# An antibody Fv against a universal stress protein from Paracoccaceae

The site on this universal stress protein from Paracoccaceae posed a problem of mixed chemistry. Leucines, phenylalanines and small helical residues lay among acidic and basic side chains, so a binder had to cover nonpolar surface while accommodating the charges beside it. All structures and binding outcomes described here came from computational prediction, not experiment.

Target sequence: MFRKVLLPVDLDAAASWKKSVEIASDLAASGAEIHVLAVLPELRFSILGSYFDKDFEGAALKDMTGGLRRWMAEHMPAGIKAVPHVAHGTVYDEIIRTADRLKCDVIVVGASRPDARQYLLGPNAARVVRHAKQTVVVARD

Starting Fv: VH: EVKLVESGGDLVKPGGSLKLSCAASGFLFSLKFMSWVRQTPDKRLEWVATIQAIRNNTYYPDSVKGRFTISRDNAKNTLYLQIDSLKSEDTAIYFCARLNIYRFDEYWGQGTSVTVSS VL: DIVMTQSPATLSVTPGDRVSLSCRASQTISNYLHWYQQKSHESPRLLIKFASELASGIPSRFSGSGSGSDFTLSINSVEPEDVGVYYCQNFNPSSRTFGGGTKLEIK

Predicted complex (target, then binder):
């Protein structure tokens, strides 16, 4: 029986969370607390930093928090205990780090990106499965 | 799914004005850089405007600066391009494009056609 | 300010051929170059980002190389579905500059 679920979501890709939300909602119906995580990735190149200072990233995190709360109101069933979280960094690292910090006993991740060549596991899901200490449920369409 | 749908293209006379719209859905619109790119009848692609996320700073090439105005309404998930003092050179298909600055993926709409003729 | 020059203007090939498309920038742009494919009656589609990185969903027969001012898009075995126009583009967070395009056709 799972009591604390980490549910990472990519707010820009509906396919990435449709099945994982269903699974997390089923676990919540049996009493589990759902922790929903959105991750703002790192900027890849320093030249872009001349256009995006620290104030920009702070504002982006604030905007993502609002977006996540709106997403949860729209897609999480009423009556479920769901708590929003936003992190900044490498997506799979932040998933694992958050699961550890919150003492989650399961992580529910979506299996793939829309990519015919890699339909089994996307790169973040594969890294989470390999490195997380917790049970990982891989949601497949 | 990510969707971008342009509208507002028309046949207009030189010196006129036109406002294009791009309706967006399926992503966090406010966090995305949005651009307008046009394709002229000779198939050349030309960038005409960018609006940044969050601060909404705007950028234009010299060829359209002062005549074109990009804006966004994040509450309606809609991007706009106001085109004033239309010239025959502005005849093109206008695409809106979304850039994710973290992943550098891009999505383009299907475009809306603007014709400027006497 | 930056001019992107593509060559050739048109390339006629047989399926299975290996082809290379050239793009030259008028000044050094590091690896801030993207390649786009536009098929007939469609919008442009991102193929290669940052000179050499395949975009999501793009077949591995496409590859990109180069840095600085000289860049190449390669297709190692052309398929009939690859017909279209290919554009290079210098990327800057505040602006974009496109090349004139190379038309790829099957003979």
């Amino acid at each position: 029986m799972f009591r604390k679920v980490l549910l990472p979501v990519d707010l820009d890709a509906a396919a990435s969370w449709k099945k994982s939300v269903e699974i997390a909602s089923d676990l919540a119906a049996s009493g589990a607390e759902i922790h929903v995580l959105a991750v703002l990735p790192e900027l890849r190149f320093s030249i872009l930093g001349s256009y995006f200072d620290k104030d920009f990233e702070g504002a982006a995190l604030k905007d993502m928090t609002g977006g996540l709360r709106r997403w949860m109101a729209e897609h999480m069933p009423a009556g479920i205990k769901a708590v929003p979280h936003v992190a900044h960094g490498t997506v799979y690292d932040e998933i694992i780090r958050t699961a550890d910090r919150l003492k989650c006993d399961v992580i529910v991740v979506g299996a793939s990106r829309p990519d015919a060549r890699q339909y089994l596991l996307g790169p973040n899901a594969a890294r989470v499965v390999r490195h997380a200490k917790q049970t990982v449920v891989v949601a497949r369409d | 799914e990510v969707k971008l749908v342009e509208s507002g293209g028309d046949l207009v006379k030189p010196g006129g004005s036109l406002k294009l719209s791009c309706a967006a859905s399926g992503f966090l619109f406010s966090l995305k850089f949005m651009s307008w790119v046009r394709q002229t009848p000779d198939k050349r692609l030309e960038w005409v405007a960018t609006i940044q996320a969050i601060r909404n700073n705007t950028y234009y090439p010299d060829s359209v600066k002062g005549r074109f105005t990009i804006s966004r309404d994040n509450a309606k998930n809609t991007l706009y391009l106001q085109i004033d003092s239309l010239k025959s050179e502005d005849t093109a298909i206008y695409f809106c494009a979304r850039l994710n600055i973290y992943r550098f993926d891009e999505y383009w709409g299907q475009g809306t056609s603007v014709t400027v003729s006497s | 300010d930056i001019v992107m020059t593509q060559s050739p203007a048109t390339l006629s090939v047989t399926p299975g051929d290996r082809v290379s498309l050239s793009c030259r920038a008028s000044q050094t742009i590091s690896n801030y170059l993207h390649w786009y494919q536009q098929k007939s009656h469609e919008s442009p589609r991102l193929l290669i980002k940052f000179a050499s990185e395949l975009a999501s969903g793009i077949p591995s027969r496409f590859s990109g190389s180069g840095s600085g001012s000289d860049f190449t898009l390669s297709i190692n075995s052309v398929e009939p579905e690859d017909v279209g126009v290919y554009y290079c583009q210098n990327f800057n967070p505040s602006s974009r500059t496109f090349g004139g395009g190379t038309k790829l056709e099957i003979k």

Numbering runs sequentially along each chain and follows no antibody scheme. Binder residues are labelled heavy or light. Each variant was built on and compared with the reference, the best design up to that point, which was initially the starting Fv.

## Heavy CDR-H2 and CDR-H3

Heavy I54P/N100L was predicted to be deleterious. In CDR-H2, heavy I54 had rested against target F56, A59, A60 and D63, whereas proline reached only F56 and A59. In CDR-H3, leucine pressed against target D12, which heavy N100 had only grazed. Poorer helix coverage and a nonpolar group beside a carboxylate were both plausible costs, but the pair could not distinguish them.

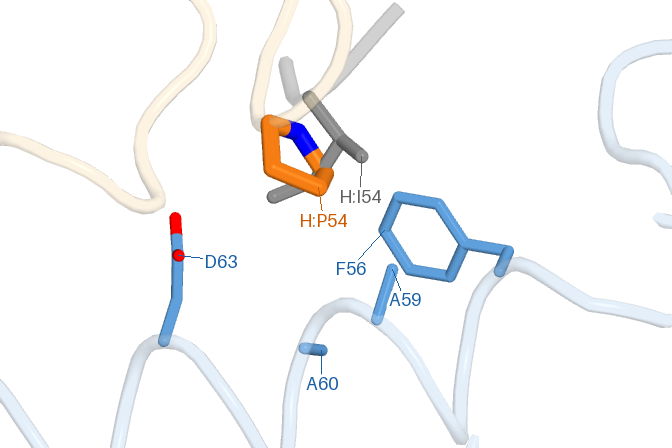
Heavy I54P with target F56, A59, A60 and D63; in the close-ups, the old side chain is gray, the new one orange and target residues blue. In every panel, a dashed line is a polar contact in that particular model; a bond that most other predictions lack is treated as absent in the text.

Heavy Y102L scored far below the reference. This CDR-H3 tyrosine had lain across target L40, P41, E42 and L43. Leucine exchanged E42 for F52, while neighbouring heavy I101 lost target L43 and light N92 lost its hydrogen bond to target Y51. The patch apparently suited a broad aromatic ring better than a branched aliphatic group.

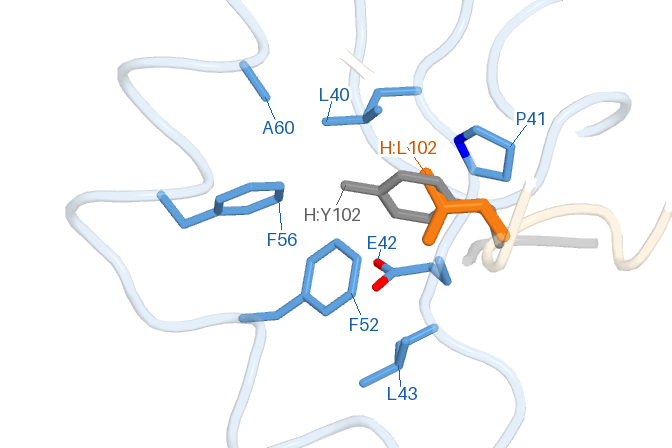
Heavy Y102L with target L40, P41, E42, L43 and F52.

## Heavy CDR-H1, CDR-H2 and the acidic surface

Heavy G26N left predicted binding essentially unchanged and was not retained. Both glycine and asparagine merely brushed target L11 and D12 from the edge of CDR-H1. Heavy L28 lost its contact with target L11, at no evident cost.

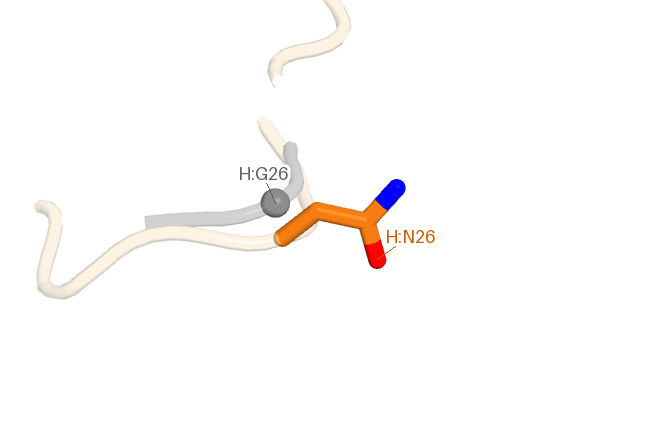
Heavy G26N, with no target residue near enough to be drawn.

Predicted binding was reduced by heavy I54Y. Tyrosine kept target F56 and A59 but gave up A60 and D63, and a new hydrogen bond from heavy N100 to target D12 did not compensate. The ring may have fitted this helix face less well than the compact isoleucine.

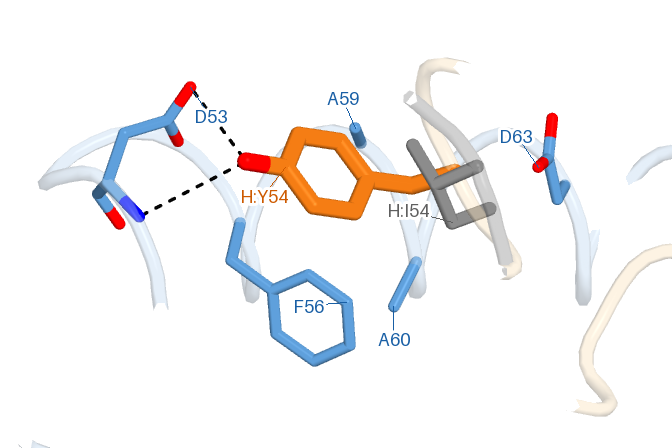
Heavy I54Y with target F56, A59, A60 and D63.

Heavy L28I was predicted to impair binding. Like leucine, isoleucine touched target L11 and formed a backbone hydrogen bond to target D12, so the contacts did not explain the difference. Branching next to the backbone may have been awkward at this point in CDR-H1.

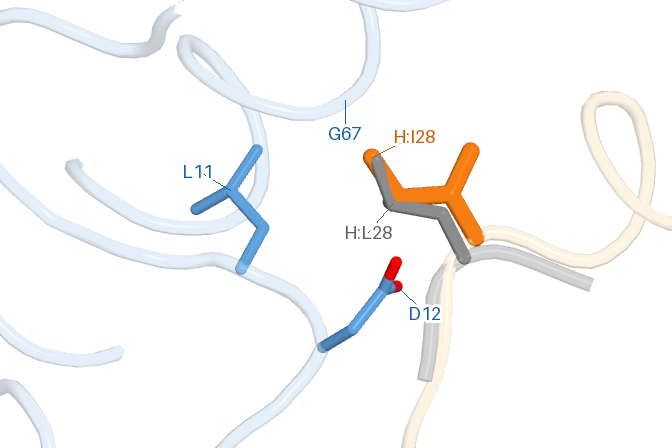
Heavy L28I with target L11, D12 and G67.

## Heavy CDR-H1 with the CDR3 loops

Heavy L28E/F104M scored well below the reference, and the model could not place the Fv reliably. Glutamate introduced negative charge where leucine had met target L11, close to acidic D12. Methionine removed the CDR-H3 ring that had covered target F45 and L48. Either could have been responsible.

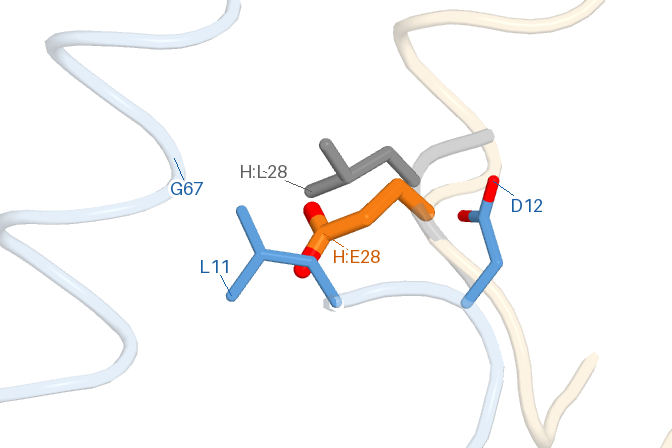
Heavy L28E, superimposed on the reference pose, with target L11, D12 and G67.

For heavy K32Y/Y102L, predicted binding was sharply reduced, with no dependable binding geometry. The pair removed the CDR-H1 lysine that had formed a salt bridge with target D12, along with the tyrosine over target L40 to L43. Since heavy Y102L had been very costly alone, the contribution of heavy K32Y remained unknown.

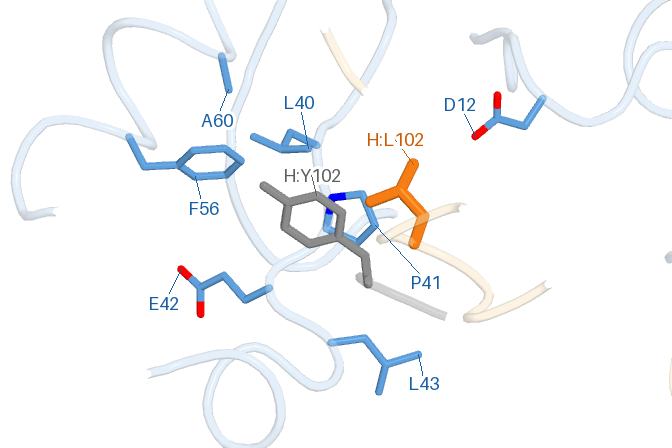
Heavy Y102L with target L40, P41, E42 and L43.

Heavy L31M with light F91D was predicted to be strongly deleterious, and the docking was again uncertain. Heavy L31 had contacted target A60 and M64, while light F91 in CDR-L3 had no consistent partner on the target. Replacing that ring with a charge might have disturbed the Fv's own packing, but neither substitution was tested alone.

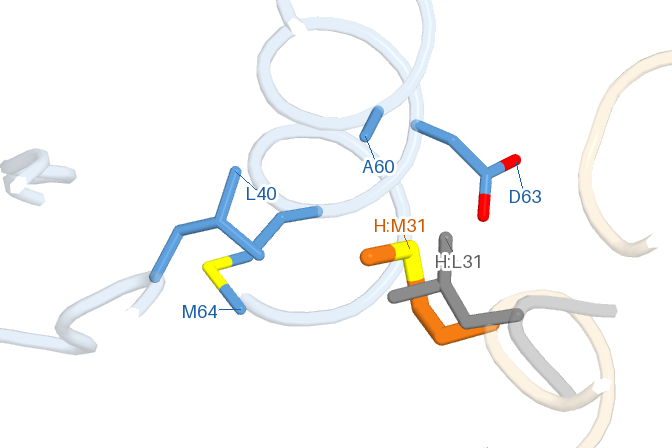
Heavy L31M with target L40, A60, D63 and M64.

## Heavy CDR-H1 and the helix around target D63

Heavy L28Y was predicted to improve binding and became the reference. Tyrosine preserved leucine's contact with target L11 and the backbone hydrogen bond to D12. It also extended to target D63, M64 and G67, hydrogen bonding to both the side chain and backbone of D63. Glycine leaves room on a helix surface, and a ring with a polar tip appeared well suited to that space beside an aspartate. These gains seemed to outweigh the contacts lost between heavy F27 and target D12 and between heavy L31 and target M64.

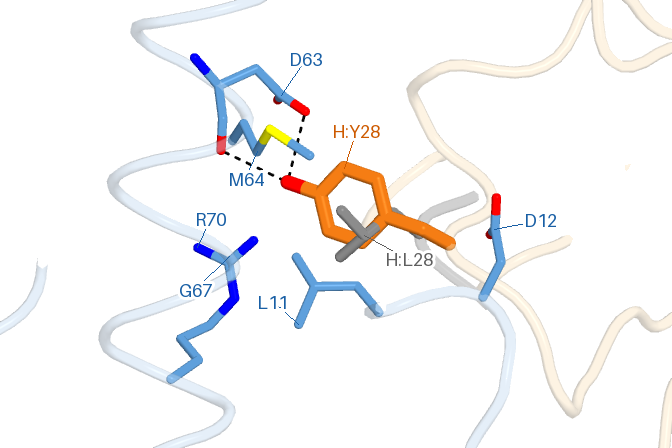
Heavy L28Y with target L11, D12, D63, M64 and G67.

## The CDR3 loops and the surface around target L48

Heavy F104W with light P93L scored above the reference, and both were carried forward alongside heavy L28Y. Tryptophan kept target L48 but no longer touched F45. In CDR-L3, proline had met target I47, L48 and Y51, whereas leucine met L48, Y51 and F52. Heavy Y102 also lost target E42. Larger nonpolar side chains may have filled this hydrophobic region better, although the gain could not be assigned to either one.

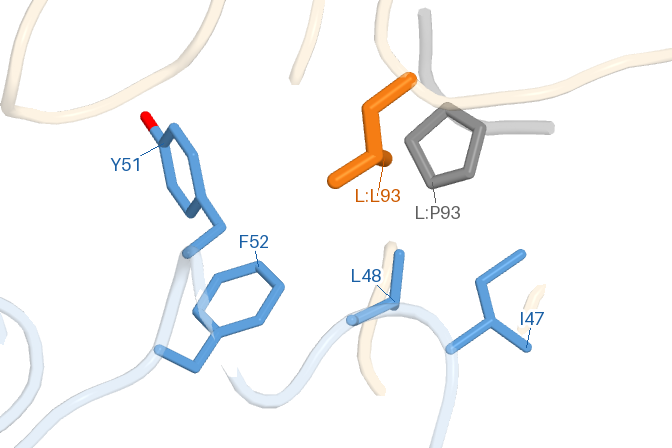
Light P93L with target I47, L48, Y51 and F52.

## Heavy CDR-H1 and CDR-H2 along the helix

Predicted binding was greatly reduced by heavy Y28I. Isoleucine retained target L11 and the backbone hydrogen bond to D12, but lost D63, M64 and G67, including the hydrogen bonds to D63. New links from heavy R103 to target D12 and from light S94 to target Y51 did not offset this, supporting the inference that tyrosine's reach to the helix mattered.

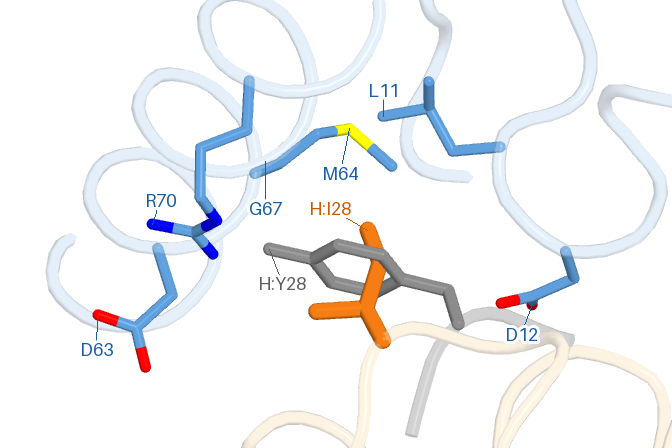
Heavy Y28I with target L11, D12, D63, M64 and G67.

Heavy I54Y, now in the updated reference, was predicted to be strongly deleterious. This time tyrosine kept all of isoleucine's partners, target F56, A59, A60 and D63, and added hydrogen bonds to D63 and the backbone of A59. The contacts therefore did not account for the result. With proline and tyrosine both in lower-scoring variants, isoleucine's shape may have mattered more than additional interactions.

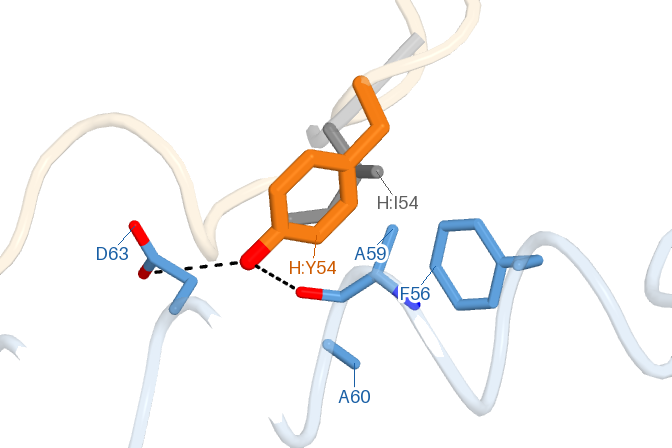
Heavy I54Y with target F56, A59, A60 and D63.

## Light CDR-L1, heavy CDR-H1 and CDR-H3

Heavy F29Y with light Y32N was predicted to be roughly neutral, and the reference was kept. Neither ring at heavy position 29 engaged the target steadily. In CDR-L1, asparagine only skimmed target I47, which tyrosine had covered, while heavy L31 gained target D63. The I47 contact seemed dispensable, unless the other changes masked its loss.

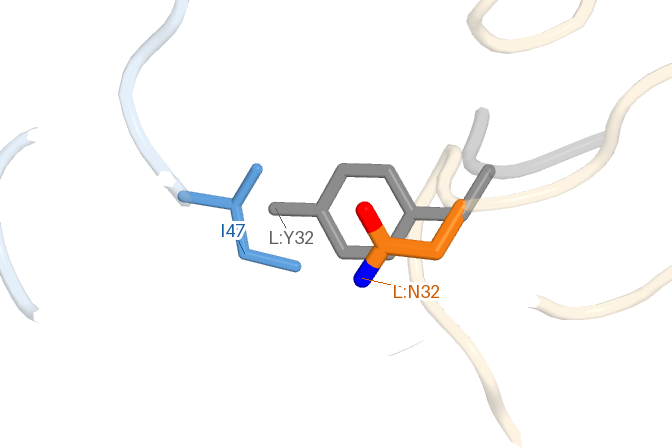
Light Y32N with target I47.

Heavy L31T/I101N was predicted to impair binding severely and yielded no trustworthy arrangement of the complex. Heavy L31 had sat against target A60, and heavy I101 against target L43 and F52. Both replacements were more polar and probably ill suited to these nonpolar partners, though their effects were not separated.

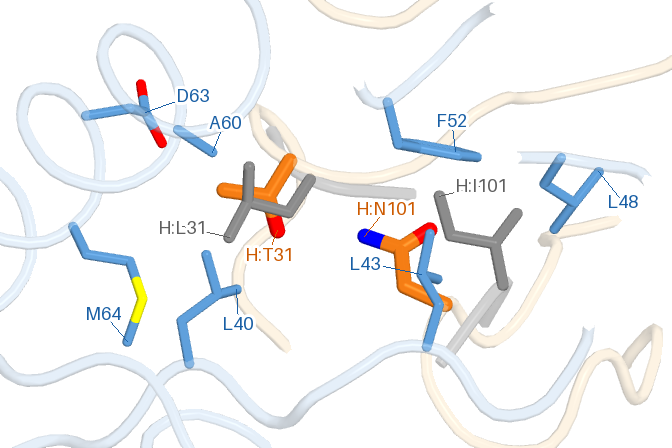
Heavy L31T/I101N, superimposed on the reference pose, with target L43, F52, A60 and M64.

Heavy S30K scored far below the reference. Serine had hydrogen bonded to target D63; lysine lay against that aspartate and formed a salt bridge, while heavy I54 lost target A59. The long side chain may have crowded a spot already shared by heavy Y28 and I54, despite its complementary charge.

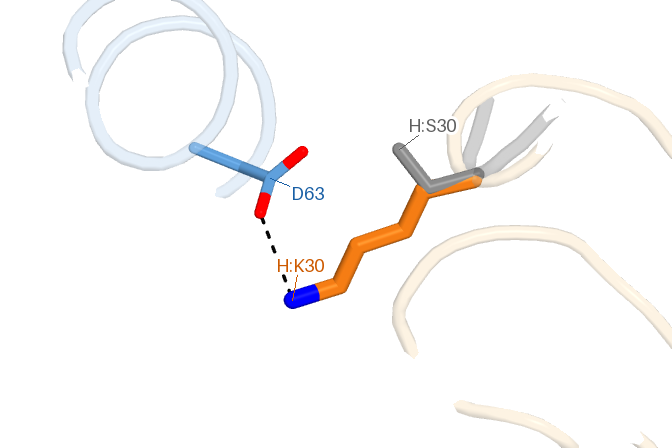
Heavy S30K with target D63.

## The interface as a whole

The best design carried heavy L28Y/F104W and light P93L. It scored far above the starting Fv, and its interface was predicted with confidence.

Final Fv: VH: EVKLVESGGDLVKPGGSLKLSCAASGFYFSLKFMSWVRQTPDKRLEWVATIQAIRNNTYYPDSVKGRFTISRDNAKNTLYLQIDSLKSEDTAIYFCARLNIYRWDEYWGQGTSVTVSS VL: DIVMTQSPATLSVTPGDRVSLSCRASQTISNYLHWYQQKSHESPRLLIKFASELASGIPSRFSGSGSGSDFTLSINSVEPEDVGVYYCQNFNLSSRTFGGGTKLEIK

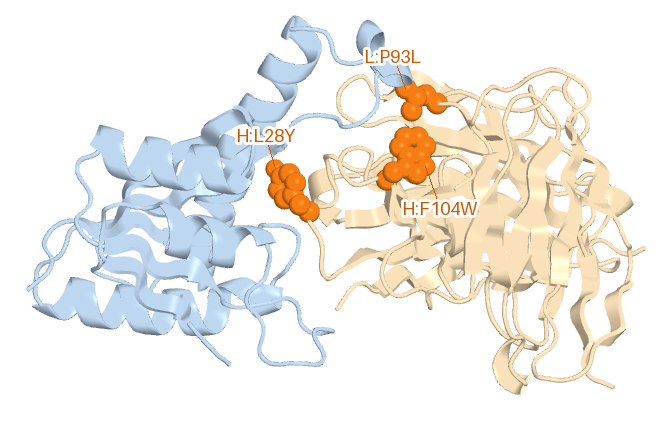
The whole final complex, with the target pale blue, the binder pale orange and side chains that differ from the start shown as orange spheres.

Along the helix spanning target F56 to G67, the predictions favored tyrosine at heavy 28, bridging from target L11 to D63, M64 and G67, with a small hydrogen-bonding serine at heavy 30 and a compact isoleucine at heavy 54. Over target L40 to L43, they favored the ring of heavy Y102. Tryptophan at heavy 104 and leucine at light 93 were favored as a pair around target L48, Y51 and F52.

Less direct evidence supported keeping heavy L31 and I101 nonpolar. The final model also held salt bridges from heavy K32 to target D12, heavy R55 to target D53 and light E53 to target R44, none tested in isolation.

The predictions argued against isoleucine at heavy 28, lysine at heavy 30, tyrosine at heavy 54 and leucine at heavy 102. They also cautioned against combinations that put polar or acidic groups at nonpolar positions. Around target D63 in particular, an added hydrogen bond or salt bridge did not guarantee better predicted binding, and the fit of the side chain appeared to matter more.